Scientist: The target is the type IV secretion system putative lipoprotein virB7, from unclassified Bacteroidota.

Target sequence: MNRITFLAFAIFALTSCQSDSAKEIPAGVISRDSMVKIMADVHIAEARIQISDIRNSNPALKNTYIQEVLRRAGTDTARFNFSFKYYSGNPERFASMYEEVIIEISKKQAKQ

Starting nanobody, numbered sequentially along the chain: EVQLVESGGGLVQAGGSLRLSCVASGITFRTLAQAWYRQPPGNERDWVATITVFMPNDADSVKGRFTVSRDNAKNTLYLQMNSLEPEDTATYYCWDFQRKIWGQGTLVTVSS

Backbone model:
Amino acid sequence: MNRITFLAFAIFALTSCQSDSAKEIPAGVISRDSMVKIMADVHIAEARIQISDIRNSNPALKNTYIQEVLRRAGTDTARFNFSFKYYSGNPERFASMYEEVIIEISKKQAKQ
Amino acid sequence: EVQLVESGGGLVQAGGSLRLSCVASGITFRTLAQAWYRQPPGNERDWVATITVFMPNDADSVKGRFTVSRDNAKNTLYLQMNSLEPEDTATYYCWDFQRKIWGQGTLVTVSS
């Protein structure tokens, strides 16, 4: 009986599982987990802008505020929009993402 | 129960315009995200445009020609379609990301 065979099989199985479950996203697309958090932050920022009435006084300041939210998350408007188009092109995946975004918003609001 | 009902489809000449509506009934809480999709004859359902609380987005194939908007007081999603082309012929569906429901669809036919 070859005990080395069992060890080698276990190692290959773990490697195969990671390879099979590896997420394939195009270059330049924000990861799903990061995108969920960024979208939640943008939603919260949009709500704060609406409450503060900034949108009526200075539309350029609204854009600057949203751009700063994206910059602090390590991205920019172009990469965020590119990533948004990628994820929103698959309706079931995007619906699942949006459930997580709503949960993330709720978590951030509960910490206040 | 929540239902989505699309309307405003019909036959239109190339270069023409149509406005689609999607009325949600049975809604008891605010809608955060909705989309328009279309299914050309004999093809898969394709994303057209999404509207959320932070920004709208549209597919490259309809960019600059279609505008998505909402009237939250009426729970109505709109799609303004301008400069229509025969390739825009499809059944148009609205989608609610929070409730994971489709409308019944409204047929748009663009003749040359």
């Amino acid at each position: 009986m070859n005990r080395i065979t069992f060890l080698a099989f276990a190692i290959f199985a773990l490697t195969s599982c990671q390879s099979d479950s590896a997420k394939e996203i195009p270059a330049g697309v924000i990861s799903r987990d990061s995108m969920v958090k960024i979208m939640a932050d943008v939603h919260i920022a949009e709500a704060r802008i609406q409450i503060s009435d900034i949108r009526n006084s200075n539309p350029a300041l609204k854009n600057t505020y949203i751009q700063e939210v994206l910059r602090r998350a390590g991205t920019d408007t172009a990469r965020f929009n590119f990533s948004f188009k990628y994820y929103s092109g698959n309706p079931e995946r995007f619906a699942s993402m949006y459930e997580e975004v709503i949960i993330e918003i709720s978590k951030k609001q509960a910490k206040q | 129960e929540v239902q989505l009902v699309e309307s405003g489809g019909g036959l239109v000449q190339a270069g023409g315009s149509l406005r689609l509506s999607c009325v949600a009934s049975g809604i008891t809480f605010r809608t955060l995200a909705q989309a328009w999709y279309r299914q050309p004859p004999g093809n898969e359902r394709d994303w057209v445009a999404t509207i959320t609380v932070f920004m709208p987005n549209d597919a490259d194939s309809v960019k600059g020609r279609f505008t998505v908007s909402r009237d939250n007081a009426k729970n109505t999603l709109y799609l303004q379609m301008n400069s229509l082309e025969p390739e825009d012929t499809a059944t148009y569906y609205c989608w609610d990301f929070q409730r994971k429901i489709w409308g019944q669809g409204t047929l748009v036919t663009v003749s040359s």

Colleague: The structures here are computed rather than measured, so every effect on binding is a prediction.

Scientist: What does M55E+K100Y, in the nanobody's CDR2 and CDR3, do?

Colleague: Predicted binding is weaker. Neither this candidate nor the start has a reliable pose, so contacts cannot explain the difference. The start remains the running best.

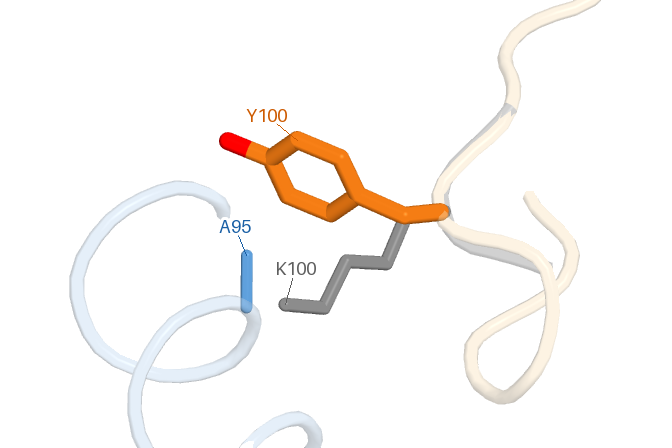
K100Y near target Ala95, with the old binder laid onto the new pose, the old side chain gray, the new one orange and target residues blue. The close-ups each come from a single predicted structure, whose polar contacts are dashed; the text goes by what most predictions agree on, which may be fewer bonds.

Scientist: And M55L+P56T+K100R?

Colleague: The modelled interaction gets stronger, and this becomes the running best. A credible pose emerges, with Leu55 against the target's Phe80, Asn81 and Phe84, and Thr56 just grazing Phe84. Arg100 rests on target Ala95 and forms a salt bridge with Glu99. Both the hydrophobic contact and the charge pairing look suitable, though the swaps share the credit.

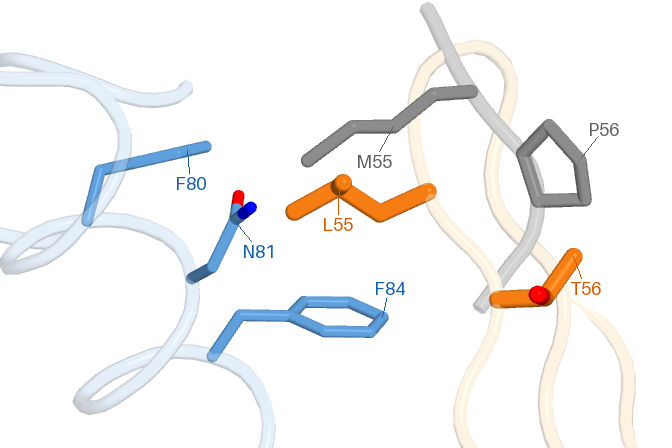
M55L+P56T with target Phe80, Asn81 and Phe84.

Scientist: What about V53P+D58Y, both in CDR2?

Colleague: That pair is expected to enhance affinity, so it carries forward. Pro53 keeps valine's contact with target His43, adds Glu46, and makes a backbone hydrogen bond to Lys62. Where Asp58 has no steady partner, Tyr58 bonds through its backbone to target Lys85. Although Thr52 loses touch with target Tyr98, the loop may sit better overall.

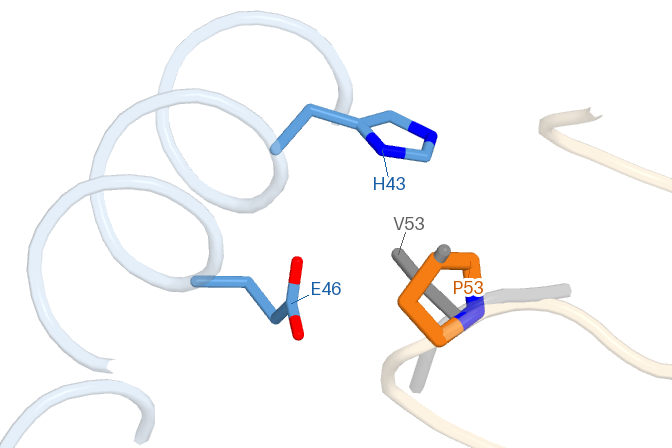
V53P with target His43 and Glu46.

Scientist: How does T52M fare in the same loop?

Colleague: Predicted binding is much weaker, and threonine stays. Thr52 lies against target Phe84, whereas the methionine candidate has no dependable pose. The longer side chain may not fit there.

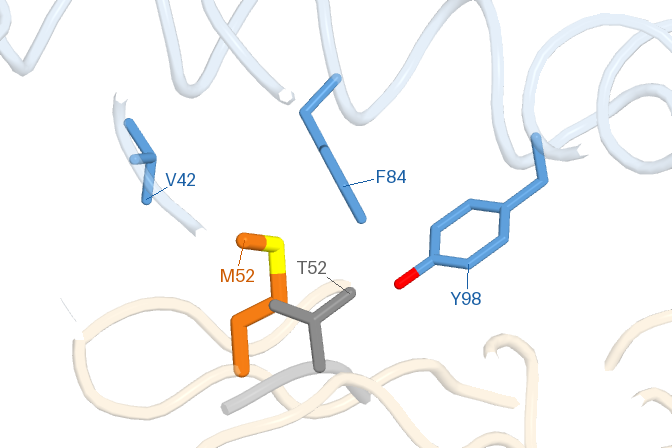
T52M with target Val42, Phe84 and Tyr98.

Scientist: And L55S?

Colleague: The modelled interaction gets far weaker, so Leu55 remains. Leucine covers part of target Phe84, and with serine the pose becomes uncertain. A small polar group probably cannot replace that hydrophobic contact.

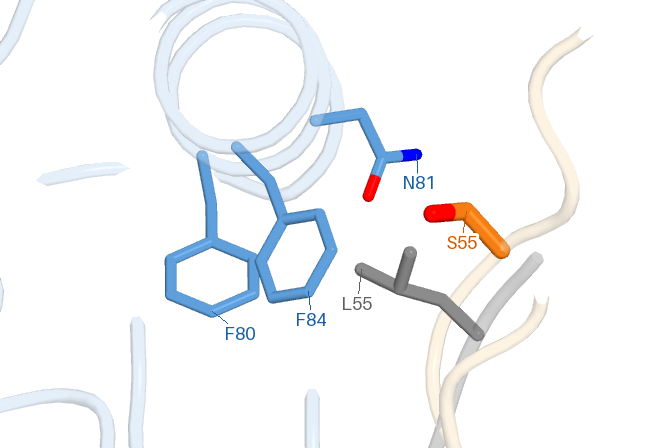
L55S with target Phe80, Asn81 and Phe84.

Scientist: What happens with F54Y+R100K?

Colleague: Together they are expected to reduce affinity sharply, and neither is kept. Phe54 nestles among target Val42, His43, Phe80 and Phe84. Arg100 pairs with target Glu92 and Glu99, hydrogen-bonds to Ser96 and touches Ala95. After the swaps, no convincing pose remains. A hydroxyl may be unwelcome in that largely hydrophobic patch, and lysine offers fewer bonding directions than arginine, but either swap could be responsible.

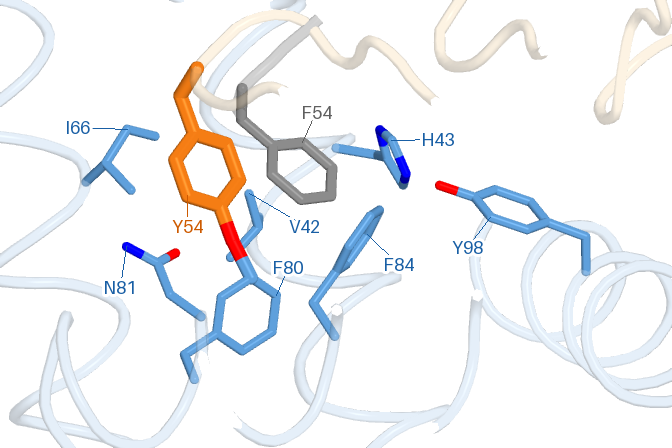
F54Y with target Val42, His43, Ile66, Phe80, Asn81, Phe84 and Tyr98.

Scientist: What does T52V do?

Colleague: Predicted binding is stronger, making this the running best. Val52 keeps threonine's contact with target Phe84 and also reaches Tyr98, while the nanobody's Leu32 loses target Ile102. Trading a hydroxyl for a methyl at nearly the same size plausibly suits these aromatic neighbours.

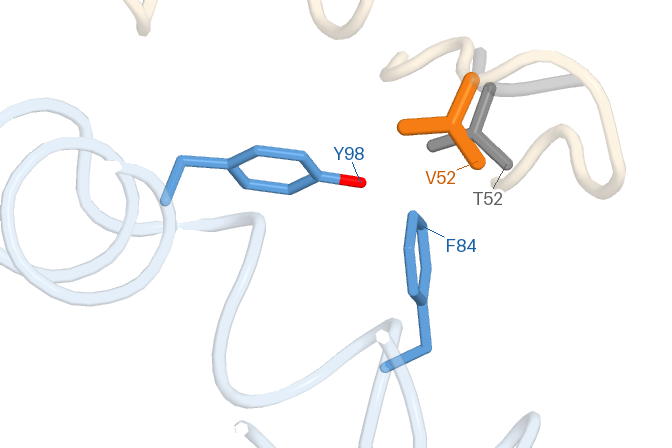
T52V with target Phe84 and Tyr98.

Scientist: And T31S, over in CDR1?

Colleague: The modelled interaction is essentially unchanged, and the swap is not adopted. Neither threonine nor serine makes lasting contact with the target here.

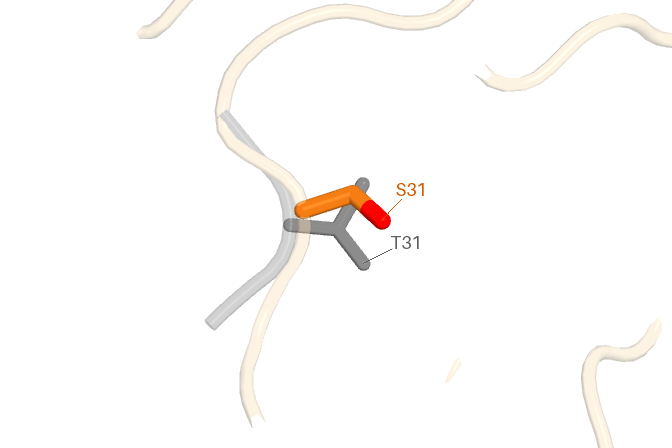
T31S, with no target residue close enough to be drawn.

Scientist: What if it comes with a CDR2 swap, as T31S+N57A?

Colleague: This candidate is expected to enhance affinity, and both swaps carry forward. Ser31 still has no partner and is neutral alone, which points to N57A. Like asparagine, Ala57 touches target Phe84 and Lys85, where a nonpolar group may suit the ring and lysine's carbon chain. Elsewhere, Phe54 gains target Met39 and Gln98 gains target Tyr98. Leu32 loses target His43, Pro53 loses Glu46, and Tyr58 loses its bond to Lys85.

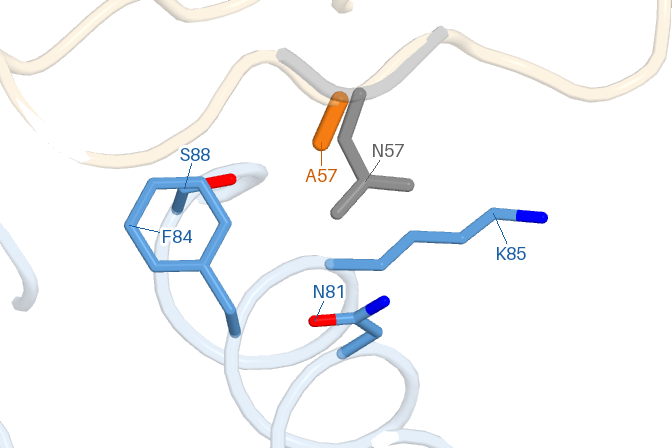
N57A with target Asn81, Phe84, Lys85 and Ser88.

Scientist: How about L32Q+Y58F?

Colleague: Predicted binding is about the same, so the running best stands. Gln32 gives up leucine's contact with target Tyr98, and either ring at 58 only brushes target Lys85. Val52 picks up target Phe94 and Tyr98, Phe54 trades target Met39 and Val42 for Gln50, and the nanobody's Thr50 loses Phe84. These shifts may cancel out.

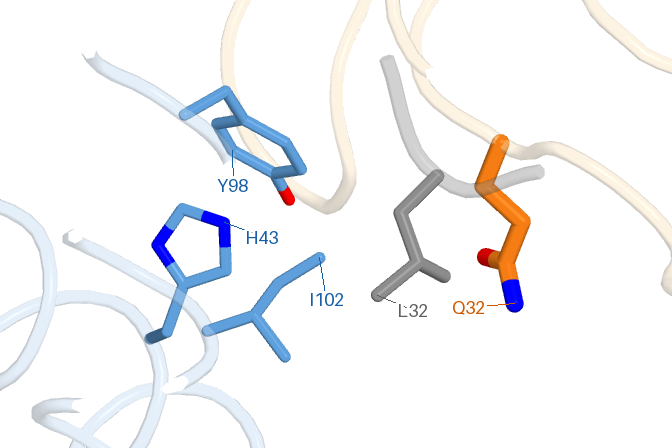
L32Q with target His43, Tyr98 and Ile102.

Scientist: And T50N+W95I, in CDR2 and CDR3?

Colleague: The modelled interaction gets much weaker, and both are dropped. Thr50 sits against target Phe84 and Ser88, while Trp95 lies along target Pro91 and Glu92 and hydrogen-bonds to the Pro91 backbone. The candidate cannot be placed reliably. Isoleucine lacks tryptophan's broad ring and its hydrogen-bond donor, but its effect cannot be separated from asparagine's.

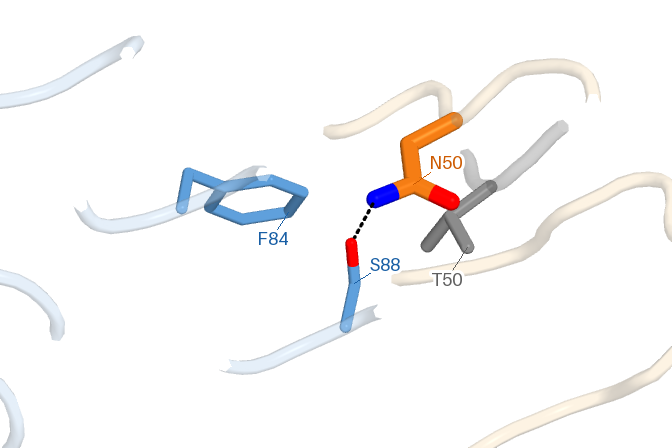
T50N with target Phe84 and Ser88.

Scientist: What comes of V52L+F97L?

Colleague: Predicted binding is weaker, so the running best holds. Leu52 adds target His43 and Tyr98 to valine's Phe84 contact. In CDR3, Leu97 keeps target Phe94 and Ala95 but loses phenylalanine's contact with Pro91. Framework residues Tyr37 and Trp47 shift from target Gly89 to Ser88, Phe54 gains target Ala47, and Leu32 loses Tyr98. Extra bulk at 52 or the missing ring at 97 may unsettle the fit.

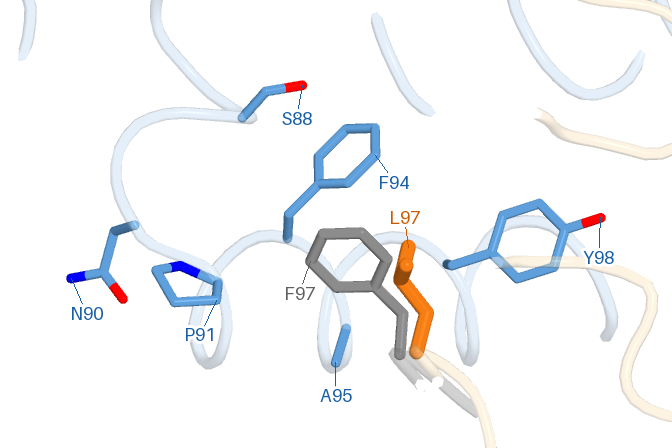
F97L with target Ser88, Asn90, Pro91, Phe94, Ala95 and Tyr98.

Scientist: What about R100S alone?

Colleague: It is expected to reduce affinity greatly, and arginine stays. Ser100 only skims target Ala95, giving up the salt bridges to Glu92 and Glu99 and the hydrogen bond to Ser96. Trp95 also loses target Glu92. New contacts from Leu55 to target Phe80 and from Gln98 to target Ile102 evidently do not compensate. This acidic patch seems to need a long, positively charged partner.

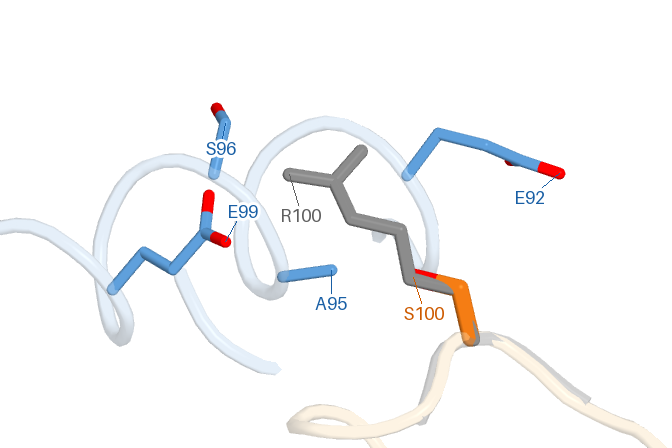
R100S with target Glu92, Ala95, Ser96 and Glu99.

Scientist: And A57V?

Colleague: The modelled interaction gets stronger, and Val57 joins the running best. It meets the same target residues as alanine, Phe84 and Lys85, perhaps filling the space more fully. Leu32 regains target His43, Pro53 regains Glu46, and Tyr58 recovers its backbone bond to Lys85. Phe54 lets go of target Met39, and Gln98 of target Tyr98.

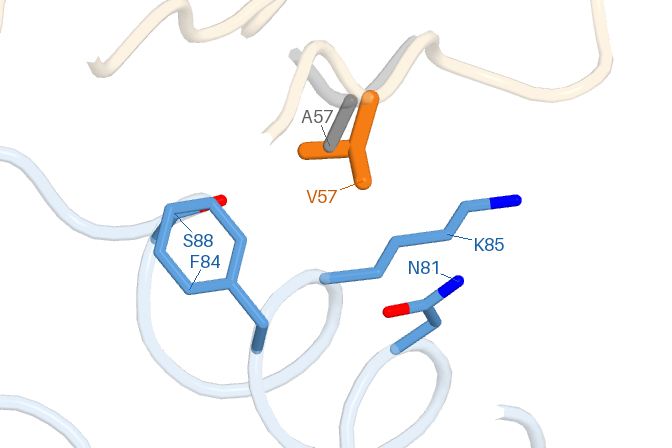
A57V with target Asn81, Phe84, Lys85 and Ser88.

Scientist: How does A33I+T50N do?

Colleague: Predicted binding is far weaker, so neither is retained. Ala33, in CDR1, sits against target Tyr98, and Thr50 touches target Phe84 and hydrogen-bonds to Ser88. With the swaps, the pose is no longer trustworthy. Isoleucine may crowd Tyr98. T50N also appears in the earlier pair with W95I, which casts suspicion on it without isolating it.

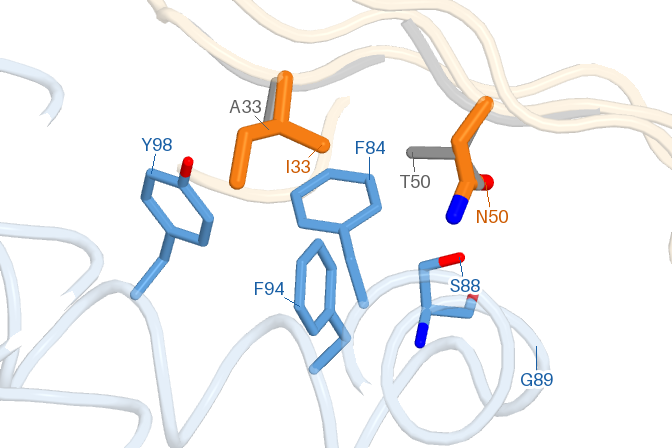
A33I+T50N laid onto the earlier design's pose, with target Phe84, Ser88, Gly89, Phe94 and Tyr98.

Scientist: And V52N?

Colleague: Expected affinity hardly changes, and valine stays. Asn52 keeps the contact with target Phe84 and adds a hydrogen bond to Tyr98, which may offset the cost of burying a polar group. So a compact side chain here need not be hydrophobic.

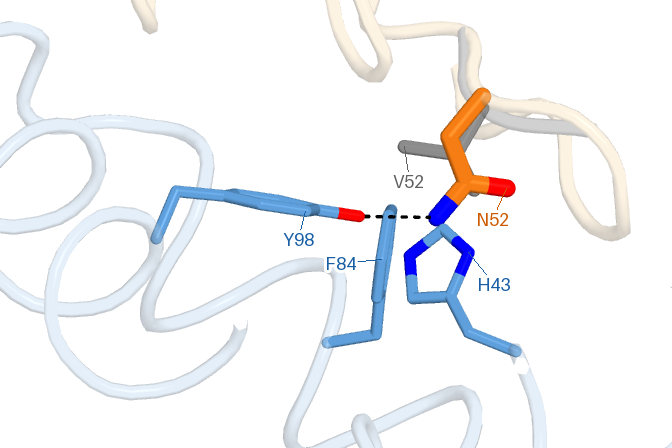
V52N with target His43, Phe84 and Tyr98.

Scientist: Which design comes out best overall?

Colleague: The candidate that introduces Val57. Relative to the start, it carries T31S+T52V+V53P+M55L+P56T+N57V+D58Y+K100R. Its predicted binding is far stronger, and its interface is modelled with confidence.

Final sequence: EVQLVESGGGLVQAGGSLRLSCVASGITFRSLAQAWYRQPPGNERDWVATIVPFLTVYADSVKGRFTVSRDNAKNTLYLQMNSLEPEDTATYYCWDFQRRIWGQGTLVTVSS

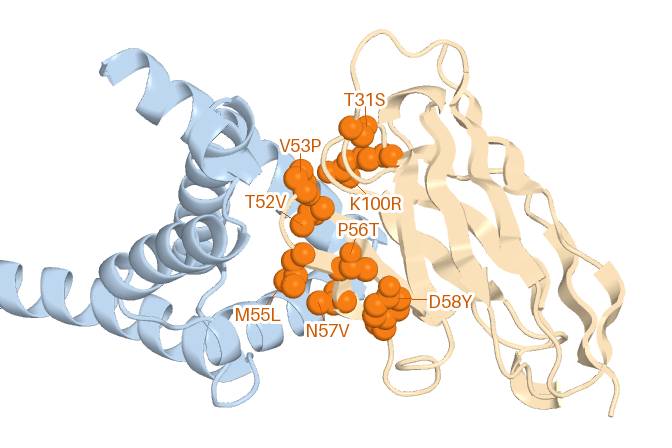
The whole final complex, with the target pale blue, the binder pale orange and side chains that differ from the start as orange spheres.

Scientist: So what does this target want from a binder?

Colleague: The predictions favor hydrophobic cover around target Phe84, supplied by CDR2's Phe54, Leu55, Val57 and a compact residue at 52, either valine or a hydrogen-bonding asparagine. Beside them, Thr50 bonds to target Ser88, Pro53 meets His43 and Glu46, and Ala33 lies against Tyr98.

They also favor aromatic rings around target Pro91, from Trp95, Phe97 and the framework's Tyr37 and Trp102, and arginine at 100 to engage target Glu92, Ser96 and Glu99. The framework's Trp47 and Asp60 meet target Lys85, the latter through a salt bridge. Positions 31, 32 and 58 appear more tolerant.

The clearest things to avoid, by these predictions, are methionine at 52 and serine at 55 or 100. Asn50, Ile33, Leu52, Tyr54, Ile95, Leu97 and Lys100 are also suspect, though the evidence against them comes only from combined swaps.